# Exploring a nanobody's interface with a PglD-domain protein

The target is a PglD N-terminal domain-containing protein from Cyclobacterium.

Target sequence: MVIAGAGGHALEVLDVLISKNMASGVLFYDDLSTNTYFQETYPVVKNKEELKLRFEEDPHFIIGVGDCKARRYFHELFESLGGIHLAIHAKSSIVSDFAQLNQTDVFNFCFIGSNVVSGKGTMINSGSQVHHEVQIGQFSNINPGVQLIGKCHIGDNCSIGTGAIVLPKIKIGNNVTVGAGTVVTKDVPDNCTLVGVPGKVIKIA

Starting nanobody, numbered sequentially along the chain: QLQLVESGGGLVQAGGSMRLSCAASRNIILYYMGWHRQAPGKQRELVAKIYSKSAYYADSVKGRFTISRDNTKNTVYLQMNSLKVEDTAVYYCAAQKEGGDKEYWGQGTQVTVSS

Here is the predicted structure of the unmutated complex.
């Protein structure tokens, strides 16, 4: 099984895999790394030809990078080489049987409520709560300790900063960055950055 | 628990076609669904796997086999065309829920390809 990336987020992925007894035979892909081993134990693959051969034996991959654009890049690249994305849910998280998390990674100590929907490549990072009927797009990052309250909507390619709070029924568009600790009290259009309490747009791309 | 029941196996002549079915006891929409096979004296191997729109095929079956799913019937299919004697094996349906640890397996169905 191949992990895309060998940086800081890959450490968190490895810890989740160890806790699930899934770390045996894991290797990392990072074409920018100078290291031959990750955590002195796990081989690092640096070229796409070797990666393609590994996918012929075991097609599964996990995304080990945290940046939205990098997550999309690796997901698309690895699928083009014959990989199948394997979504991971940490053992410490509670994921409702009624949630529909399409290829969404869920890290430690999360709560995912009923009728939540999320798209591929999205990451829900440690300590976050996603309440009933929340919708999240593709390749969005829900950073640690975020609270998404019932029926709110998060678009594609969003970064919801650590400790942010999104109030009920709020609609956040695509390509939005919400700063850490922000309280989002009003709908947010596409392509902007929002910070503060209450949240205010500070940049439009 | 998820229960899986395979059907459609049997005897077929080389060059022929056969369709395997795997009926699941509950909704499969959030599951990775796959077919594995085990020939006599060999290790079990992944043949095909499907999740959402993405499908994987082993090199030995590419262009000959097609995996598909009907979520309204909780059923996964393996269409096998241009069958070869080396395709003779027990074929197993497998399922794993997205994010879950547990794999579910069917009892297997025998496929025998005669020359």
């Amino acid at each position: 099984m191949v992990i895309a990336g060998a940086g800081g987020h890959a450490l968190e992925v490895l810890d989740v895999l160890i806790s699930k007894n899934m770390a045996s035979g894991v290797l990392f892909y990072d074409d920018l790394s100078t290291n031959t081993y990750f955590q002195e134990t796990y081989p690092v693959v640096k070229n796409k030809e070797e990666l393609k051969l590994r996918f012929e034996e075991d097609p599964h991959f996990i995304i080990g990078v945290g940046d939205c654009k990098a997550r999309r890049y690796f997901h698309e690249l690895f699928e083009s080489l014959g990989g199948i994305h394997l979504a991971i849910h940490a053992k410490s998280s509670i994921v409702s049987d009624f949630a529909q998390l399409n290829q969404t990674d869920v890290f430690n100590f999360c709560f995912i409520g009923s009728n939540v929907v999320s798209g591929k490549g999205t990451m829900i990072n440690s300590g976050s709560q996603v309440h009933h009927e929340v919708q999240i797009g593709q390749f969005s990052n829900i950073n640690p300790g975020v609270q998404l309250i019932g029926k709110c909507h998060i678009g594609d390619n969003c970064s919801i900063g650590t400790g942010a709070i999104v109030l009920p029924k709020i609609k956040i568009g695509n390509n939005v960055t919400v700063g850490a600790g922000t309280v989002v009290t009003k709908d947010v259009p596409d392509n902007c950055t929002l910070v503060g309490v209450p949240g205010k747009v500070i940049k439009i791309a | 628990q998820l229960q899986l029941v395979e059907s459609g196996g049997g005897l077929v002549q080389a060059g022929g076609s056969m369709r395997l079915s795997c009926a699941a006891s509950r909704n499969i929409i959030l599951y990775y669904m796959g077919w594995h096979r085990q020939a006599p004296g060999k290790q079990r191997e992944l043949v095909a796997k499907i999740y959402s729109k993405s499908a994987y095929y082993a090199d030995s079956v590419k262009g000959r086999f097609t995996i598909s799913r009907d979520n309204t019937k909780n059923t996964v299919y393996l269409q096998m065309n241009s069958l070869k004697v080396e395709d003779t094996a027990v074929y197993y349906c497998a399922a794993q829920k997205e994010g879950g640890d547990k794999e579910y397996w069917g009892q297997g169905t025998q496929v025998t390809v005669s020359s």

Every structure and outcome here comes from a prediction model, not a measurement, and real binding may differ.

## CDR1 and the CDR3 loop

The mutant L30G/G99D is predicted to be harmful, so the starting design remains the incumbent. In that design, Leu30 of CDR1 rests against the target's Gln100, while Gly99 of CDR3 forms a backbone-to-backbone hydrogen bond with target Ala87. The mutant cannot be placed reliably on the target. Lost packing at position 30 or crowding at position 99 could be responsible.

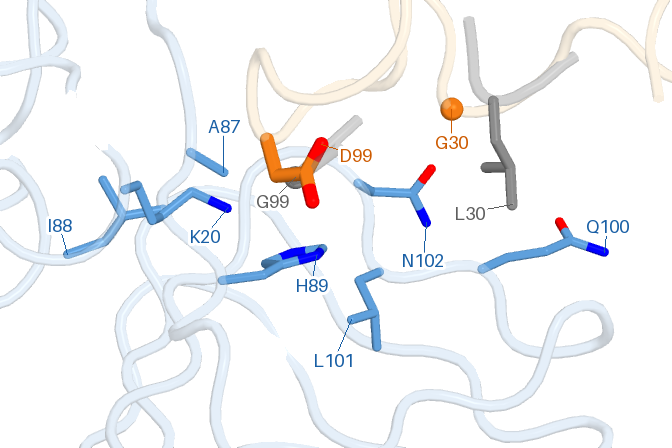
G99D and L30G, with old side chains in gray, new ones in orange and target residues, including Ala87 and Gln100, in blue. Each close-up shows one of several predicted models, with close polar atoms joined by dashes; a bond that most other predictions lack is treated as absent in the text.

G99A/D101L, two changes in CDR3, underperforms the start in silico. Leucine cannot keep the salt bridge that binder Asp101 makes with Lys20 on a target helix, and alanine adds a methyl group where the nanobody's backbone meets target Ala87. No convincing complex emerges, and either change could be the cause.

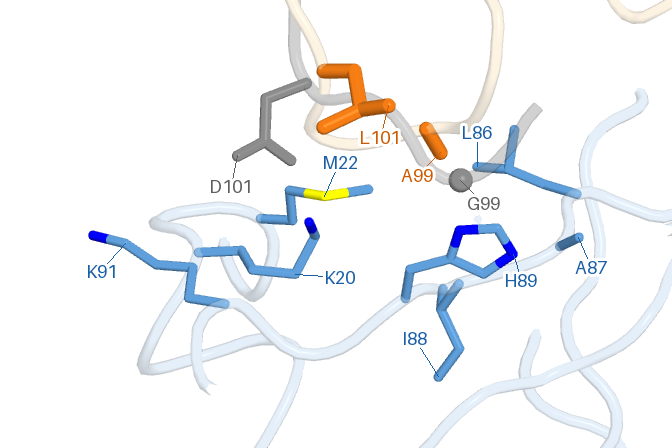
G99A and D101L laid onto the incumbent's pose, near target Lys20, Met22 and Ala87.

The calculation disfavors L30A/S54K/G99M, and the start stays in place. Alanine shortens the side chain facing target Gln100, lysine replaces a CDR2 serine that only grazes target Glu79, and methionine adds bulk beside target Ala87. The binding geometry becomes uncertain. All three mutants so far replace binder Gly99, which suggests that this close backbone approach needs glycine, though none tests that alone.

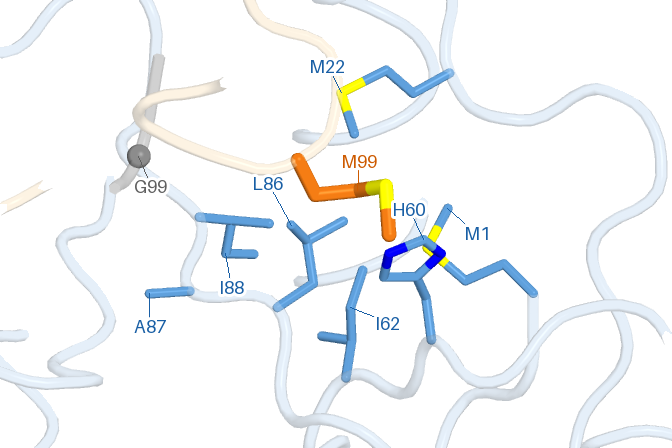
G99M superimposed on the incumbent's pose, among target His60, Leu86, Ala87 and Ile88.

L30Y is predicted to be harmless, about level with the start, and is not carried forward. The tyrosine keeps leucine's contact with target Gln100 and also reaches Asn102 in the same loop. There seems to be room for a ring beside these polar residues, but the extra contact brings no clear advantage.

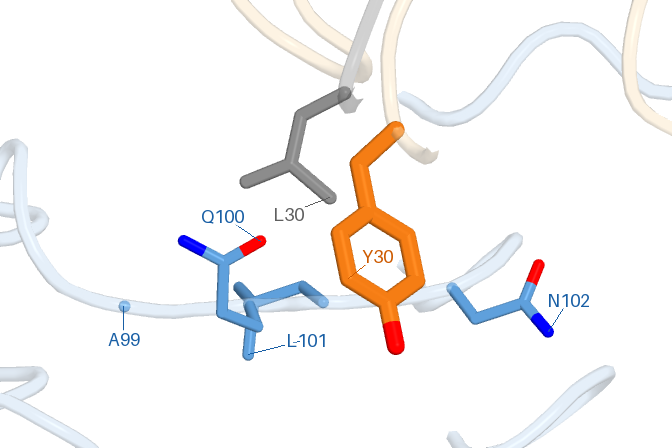
L30Y beside target Ala99, Gln100, Leu101 and Asn102.

## CDR2 and the surface around target Ile84

Y56H/Q96L brings a large predicted gain and becomes the incumbent. In CDR2, Tyr56 lies against target Pro59 and Ile84 and hydrogen-bonds to the backbone of target Glu56. Histidine preserves the packing but bonds to the target backbone at Phe55 and Gly82. In CDR3, position 96 only brushes the target, at Leu86 before and at His60 and Leu86 after.

Elsewhere, binder Lys49 trades its hydrogen bond to target His60 for contact with Pro59, and binder Asp101 trades its salt bridge to target Lys20 for contact with Met22. Histidine's compact polar ring plausibly suits the exposed backbone, but Leu96 may share the credit.

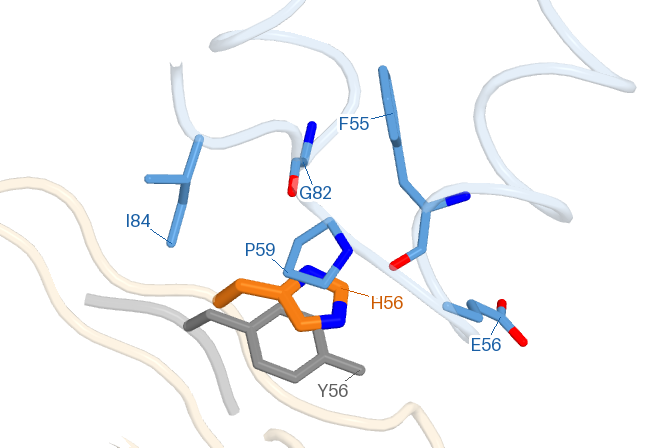
Y56H among target Phe55, Glu56, Pro59, Gly82 and Ile84.

Against this new incumbent, Y32F/K49R/E98I is a large predicted loss. Tyr32 of CDR1 lies along the target loop from Ile84 to Leu86 and hydrogen-bonds to its backbone at His85 and Ala87. Glu98 of CDR3 bonds to the backbone of target Gln103 and Thr104. Phenylalanine and isoleucine lack side-chain groups for such bonds, while arginine puts a broader charged tip beside target Pro59 and His60. With no dependable complex and three changes at once, the cause is unresolved.

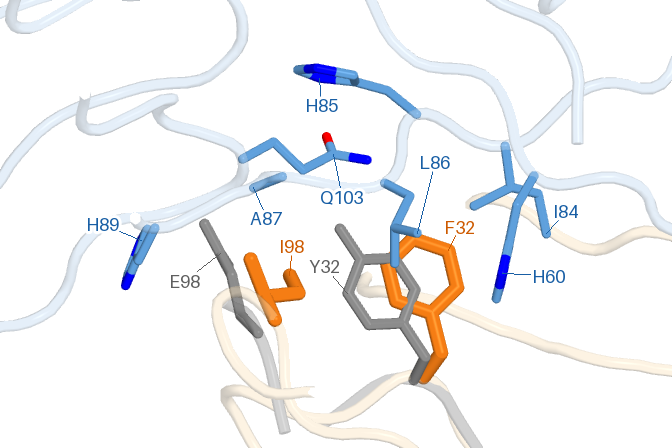
E98I and Y32F laid onto the incumbent's pose, with target Ile84 to Ala87 and Gln103.

Y32V/K49V/D101N is predicted to be severely damaging. Short, branched valines replace the binder's tyrosine along the target's Ile84 loop and its CDR2 lysine against target Pro59 and His60, while asparagine removes a charge near target Met22. The model finds no trustworthy arrangement, perhaps because the valines fall short of their partners.

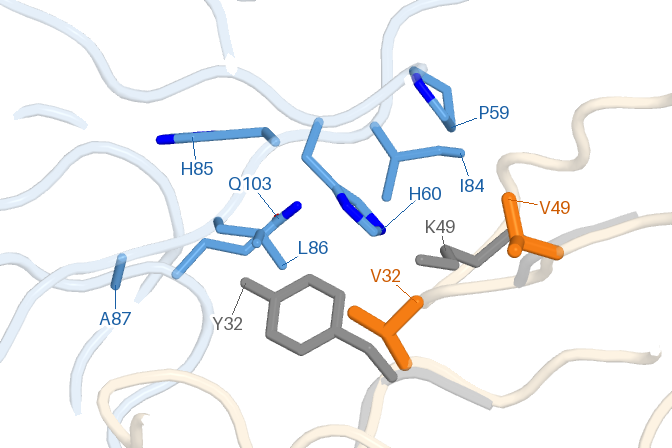
Y32V and K49V near target Pro59, His60 and Ile84 to Ala87.

On its own, the CDR2 change Y51F underperforms in silico. Phenylalanine leans on target Gln103 just as tyrosine does, and the only contact lost is between binder Lys49 and target Pro59. The hydroxyl appears to matter, but it has no steady hydrogen bond to the target in this incumbent, so the contacts explain little.

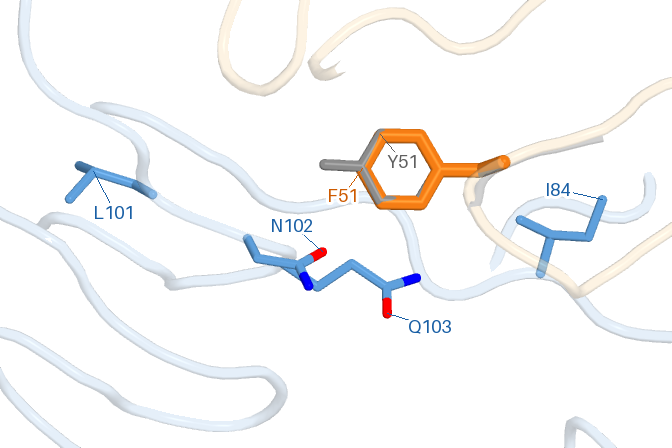
Y51F with target Ile84, Leu101, Asn102 and Gln103.

Y32D/S54R/G99V is strongly disfavored by the calculation, and its placement on the target is unclear. Aspartate brings a charge toward the target's nonpolar Ile84 and Leu86. Arginine replaces binder Ser54, which now hydrogen-bonds to Glu79 on a target helix. Valine may constrain the backbone where binder Gly99 bonds to target Lys20 and Ala87. Any attraction between the arginine and that glutamate evidently fails to rescue the combination.

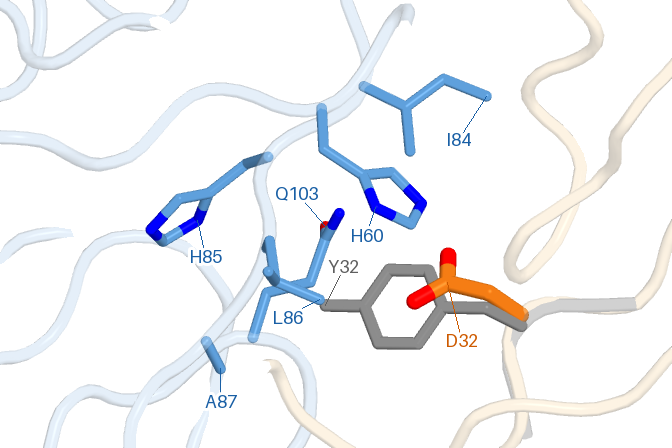
Y32D overlaid on the incumbent's pose, beside target His60, Ile84, His85 and Leu86.

With H56N comes a predicted loss, so the histidine stays. Asparagine still touches target Pro59 and Ile84 and keeps the hydrogen bond to the backbone of Gly82, but the bond to target Phe55 is gone. This single change suggests that the histidine ring bridges the two stretches of target backbone better than a small amide can.

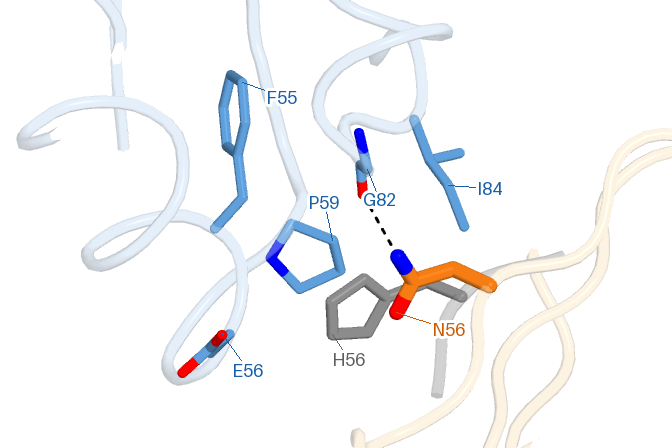
H56N surrounded by target Phe55, Pro59, Gly82 and Ile84.

Y51T is predicted to be very harmful. Binder Tyr51 sits against target Gln103, and with threonine in its place the nanobody has no well-defined docking position. Threonine offers a hydroxyl on a much shorter side chain. Since the penalty exceeds that of phenylalanine, the ring's reach and flat surface probably count for more than simply having a polar group.

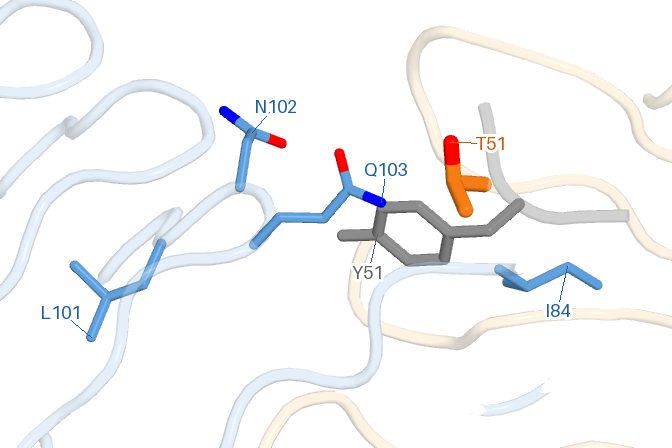
Y51T near target Ile84, Asn102 and Gln103.

The pair K49L/D101Q underperforms by a wide margin in silico. Leucine removes the charge and some of the reach of binder Lys49 beside target Pro59 and His60. Glutamine neutralizes and lengthens binder Asp101 beside target Met22. The resulting complex is too uncertain to interpret, and either lost charge might matter.

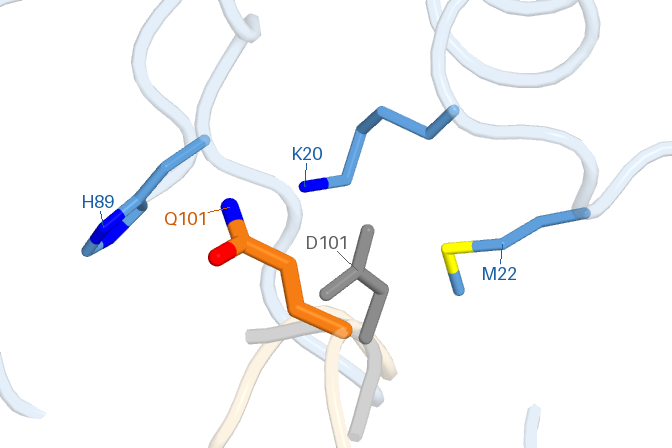
D101Q laid onto the incumbent's pose, with target Lys20, Met22 and His89.

## Between the target's Leu86 and Gln103 loops

L30T/S52D/E98D is predicted to be advantageous, and all three changes join Y56H/Q96L in the incumbent. Thr30 keeps leucine's contact with target Gln100, and CDR2 position 52 has no lasting target contact as either residue. Binder Glu98 touches target Ala87 and Asn102 and bonds to the backbone of Gln103 and Thr104, whereas the shorter Asp98 confines both its packing and its hydrogen bonding to Gln103.

Polar contacts return elsewhere: binder Lys49 bonds to target His60, binder Tyr51 to target Asn102, and binder Asp101 regains its salt bridge with target Lys20. In exchange, Lys49 loses its packing and binder Tyr32 its bond to target Ala87. The benefit may lie in this rearrangement, and no single change can claim it.

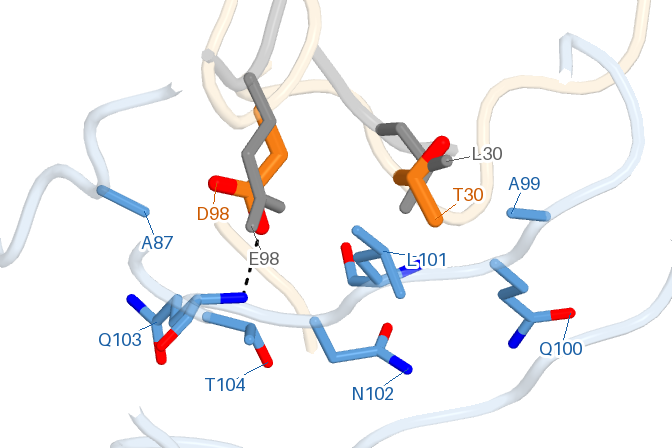
E98D and L30T with target Ala87 and the stretch from Ala99 to Thr104.

Y51L produces a large predicted loss. The incumbent's Tyr51 both hydrogen-bonds to target Asn102 and rests on Gln103, while the leucine mutant yields no credible complex. Leucine supplies nonpolar bulk with neither a ring nor a hydroxyl. Taken with phenylalanine and threonine, it suggests that this site uses both features of tyrosine.

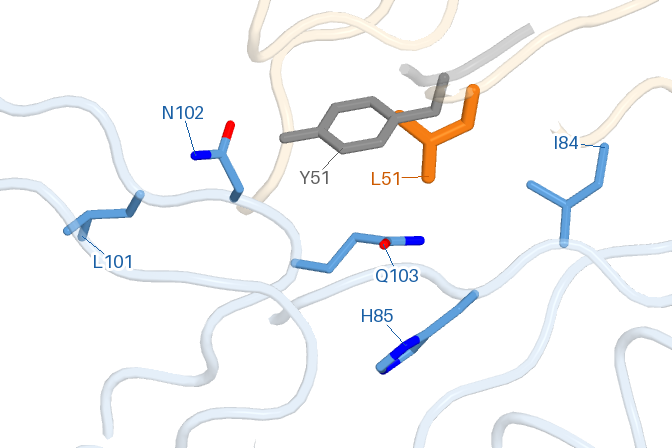
Y51L beside target Ile84, His85, Asn102 and Gln103.

Y32L is favored by the calculation and is carried forward. Binder Tyr32 covers target Ile84, His85 and Leu86, with hydrogen bonds to the His85 backbone and to Gln103. Leucine only skims target His60, Ile84 and Leu86, and the nanobody shifts on the target.

Binder Thr30 now reaches target Asn102, and binder Lys49 settles against target Pro59 and His60. The framework's Asp59 also escapes the like charge of target Glu56. On the other hand, binder Tyr51 loses its bond to target Asn102, and binder His56 its contact with target Ile84. Leucine's own contacts do not explain the gain; the smaller side chain may let the whole nanobody sit more comfortably.

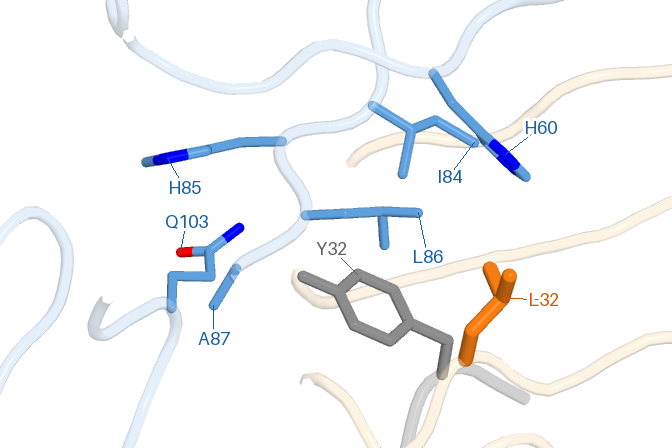
Y32L among target His60, Ile84, His85, Leu86 and Gln103.

## The patch at target Gln100 and Asn102

I29L/D52R is predicted to be highly damaging relative to the Leu32 incumbent. Ile29 of CDR1 presses on target Gln100, whereas leucine makes only glancing contact with Gln100 and Asn102. Binder Asp52 lies near the like-charged target Glu79, while arginine hydrogen-bonds to target Asn102 and lies against it and Gln103. Binder Gly99 even adds a backbone bond to target His89. Looser packing at position 29 might be costly, but the contacts mostly look improved and do not account for a loss this large.

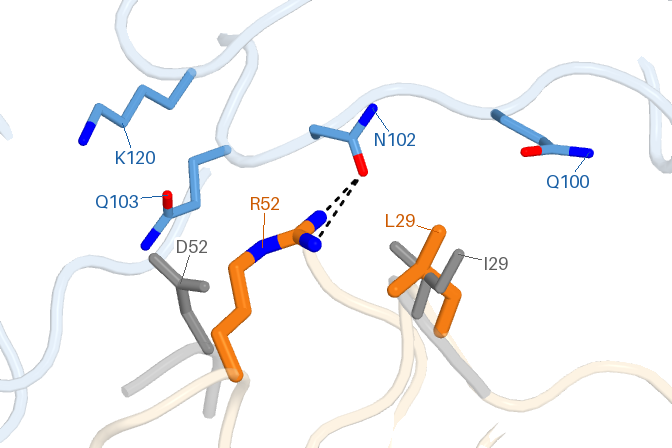
D52R and I29L with target Gln100, Asn102, Gln103 and Lys120.

The calculation heavily disfavors T30W. Tryptophan meets the same target residues as threonine, Gln100 and Asn102. Farther away, binder Leu32 gains contact with target Leu86, binder Asp98 exchanges that contact for a bond to the target's Gln103 backbone, and binder Ser54 leaves target Ile84. Tyrosine is tolerated here in the starting design, so size alone is an incomplete explanation. The larger double ring may fit poorly in the shifted arrangement.

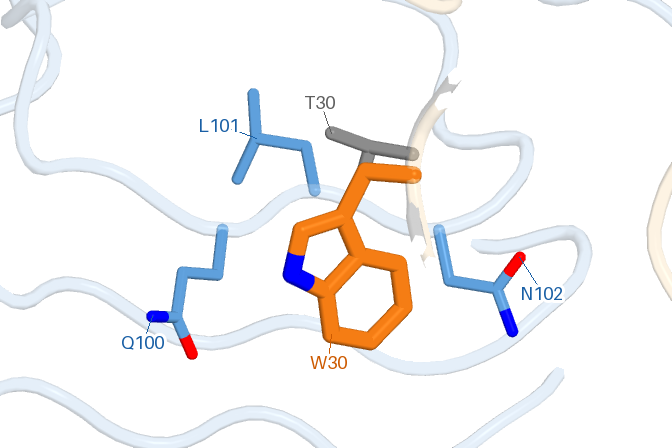
T30W beside target Gln100, Leu101 and Asn102.

T30I is predicted to be tolerated, with about the same standing as the incumbent, which keeps Thr30. Isoleucine branches close to the backbone as threonine does, retains the contacts with target Gln100 and Asn102, and adds one with Leu101. Threonine's hydroxyl therefore seems dispensable, and extra contact with this loop again brings no clear benefit.

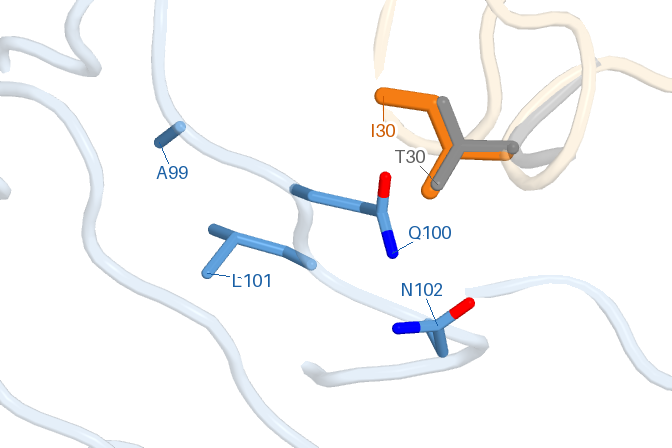
T30I with target Ala99, Gln100, Leu101 and Asn102.

## The interface as a whole

The best design overall carries L30T/Y32L/S52D/Y56H/Q96L/E98D. It far outperforms the start in silico, and its interface is modelled with confidence.

Final sequence: QLQLVESGGGLVQAGGSMRLSCAASRNIITYLMGWHRQAPGKQRELVAKIYDKSAHYADSVKGRFTISRDNTKNTVYLQMNSLKVEDTAVYYCAALKDGGDKEYWGQGTQVTVSS

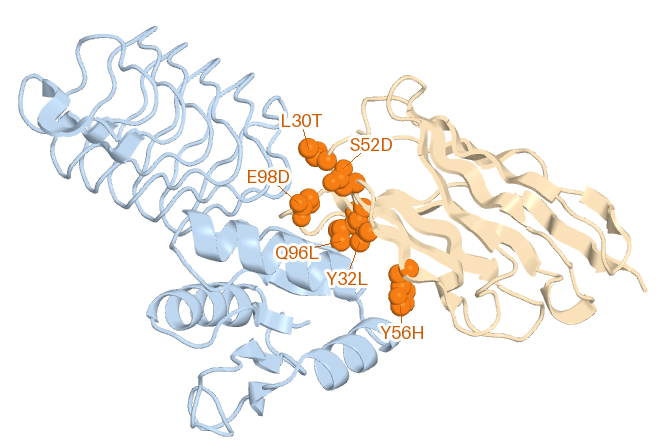
The whole final complex, with the target in pale blue, the nanobody in pale orange and side chains that differ from the start as orange spheres.

The predictions favor a binder anchored through CDR2. Position 51 needs tyrosine, which here lies across target Ile84, Leu86 and Gln103. Removing its hydroxyl is costly, and replacing its ring is much more so. At position 56, beside target Glu56 and Pro59, histidine is preferred to asparagine. The long Lys49 reaches target Pro59 and His60, and the small Ser54 hydrogen-bonds to target Glu79, although neither is tested alone.

In CDR1, the favored design places Ile29 against target Gln100 and has leucine rather than tyrosine at position 32. Position 30 accepts threonine or isoleucine, but tryptophan is best avoided. In CDR3, the predictions favor keeping an acidic residue at 98, here against target Leu86 and Ala87, along with Gly99 and Asp101. That evidence comes only from combined changes, as does the warning against pairing Leu29 with Arg52. More contact is not by itself favored on this target: what seems to count is whether each side chain lets the rest of the interface fit.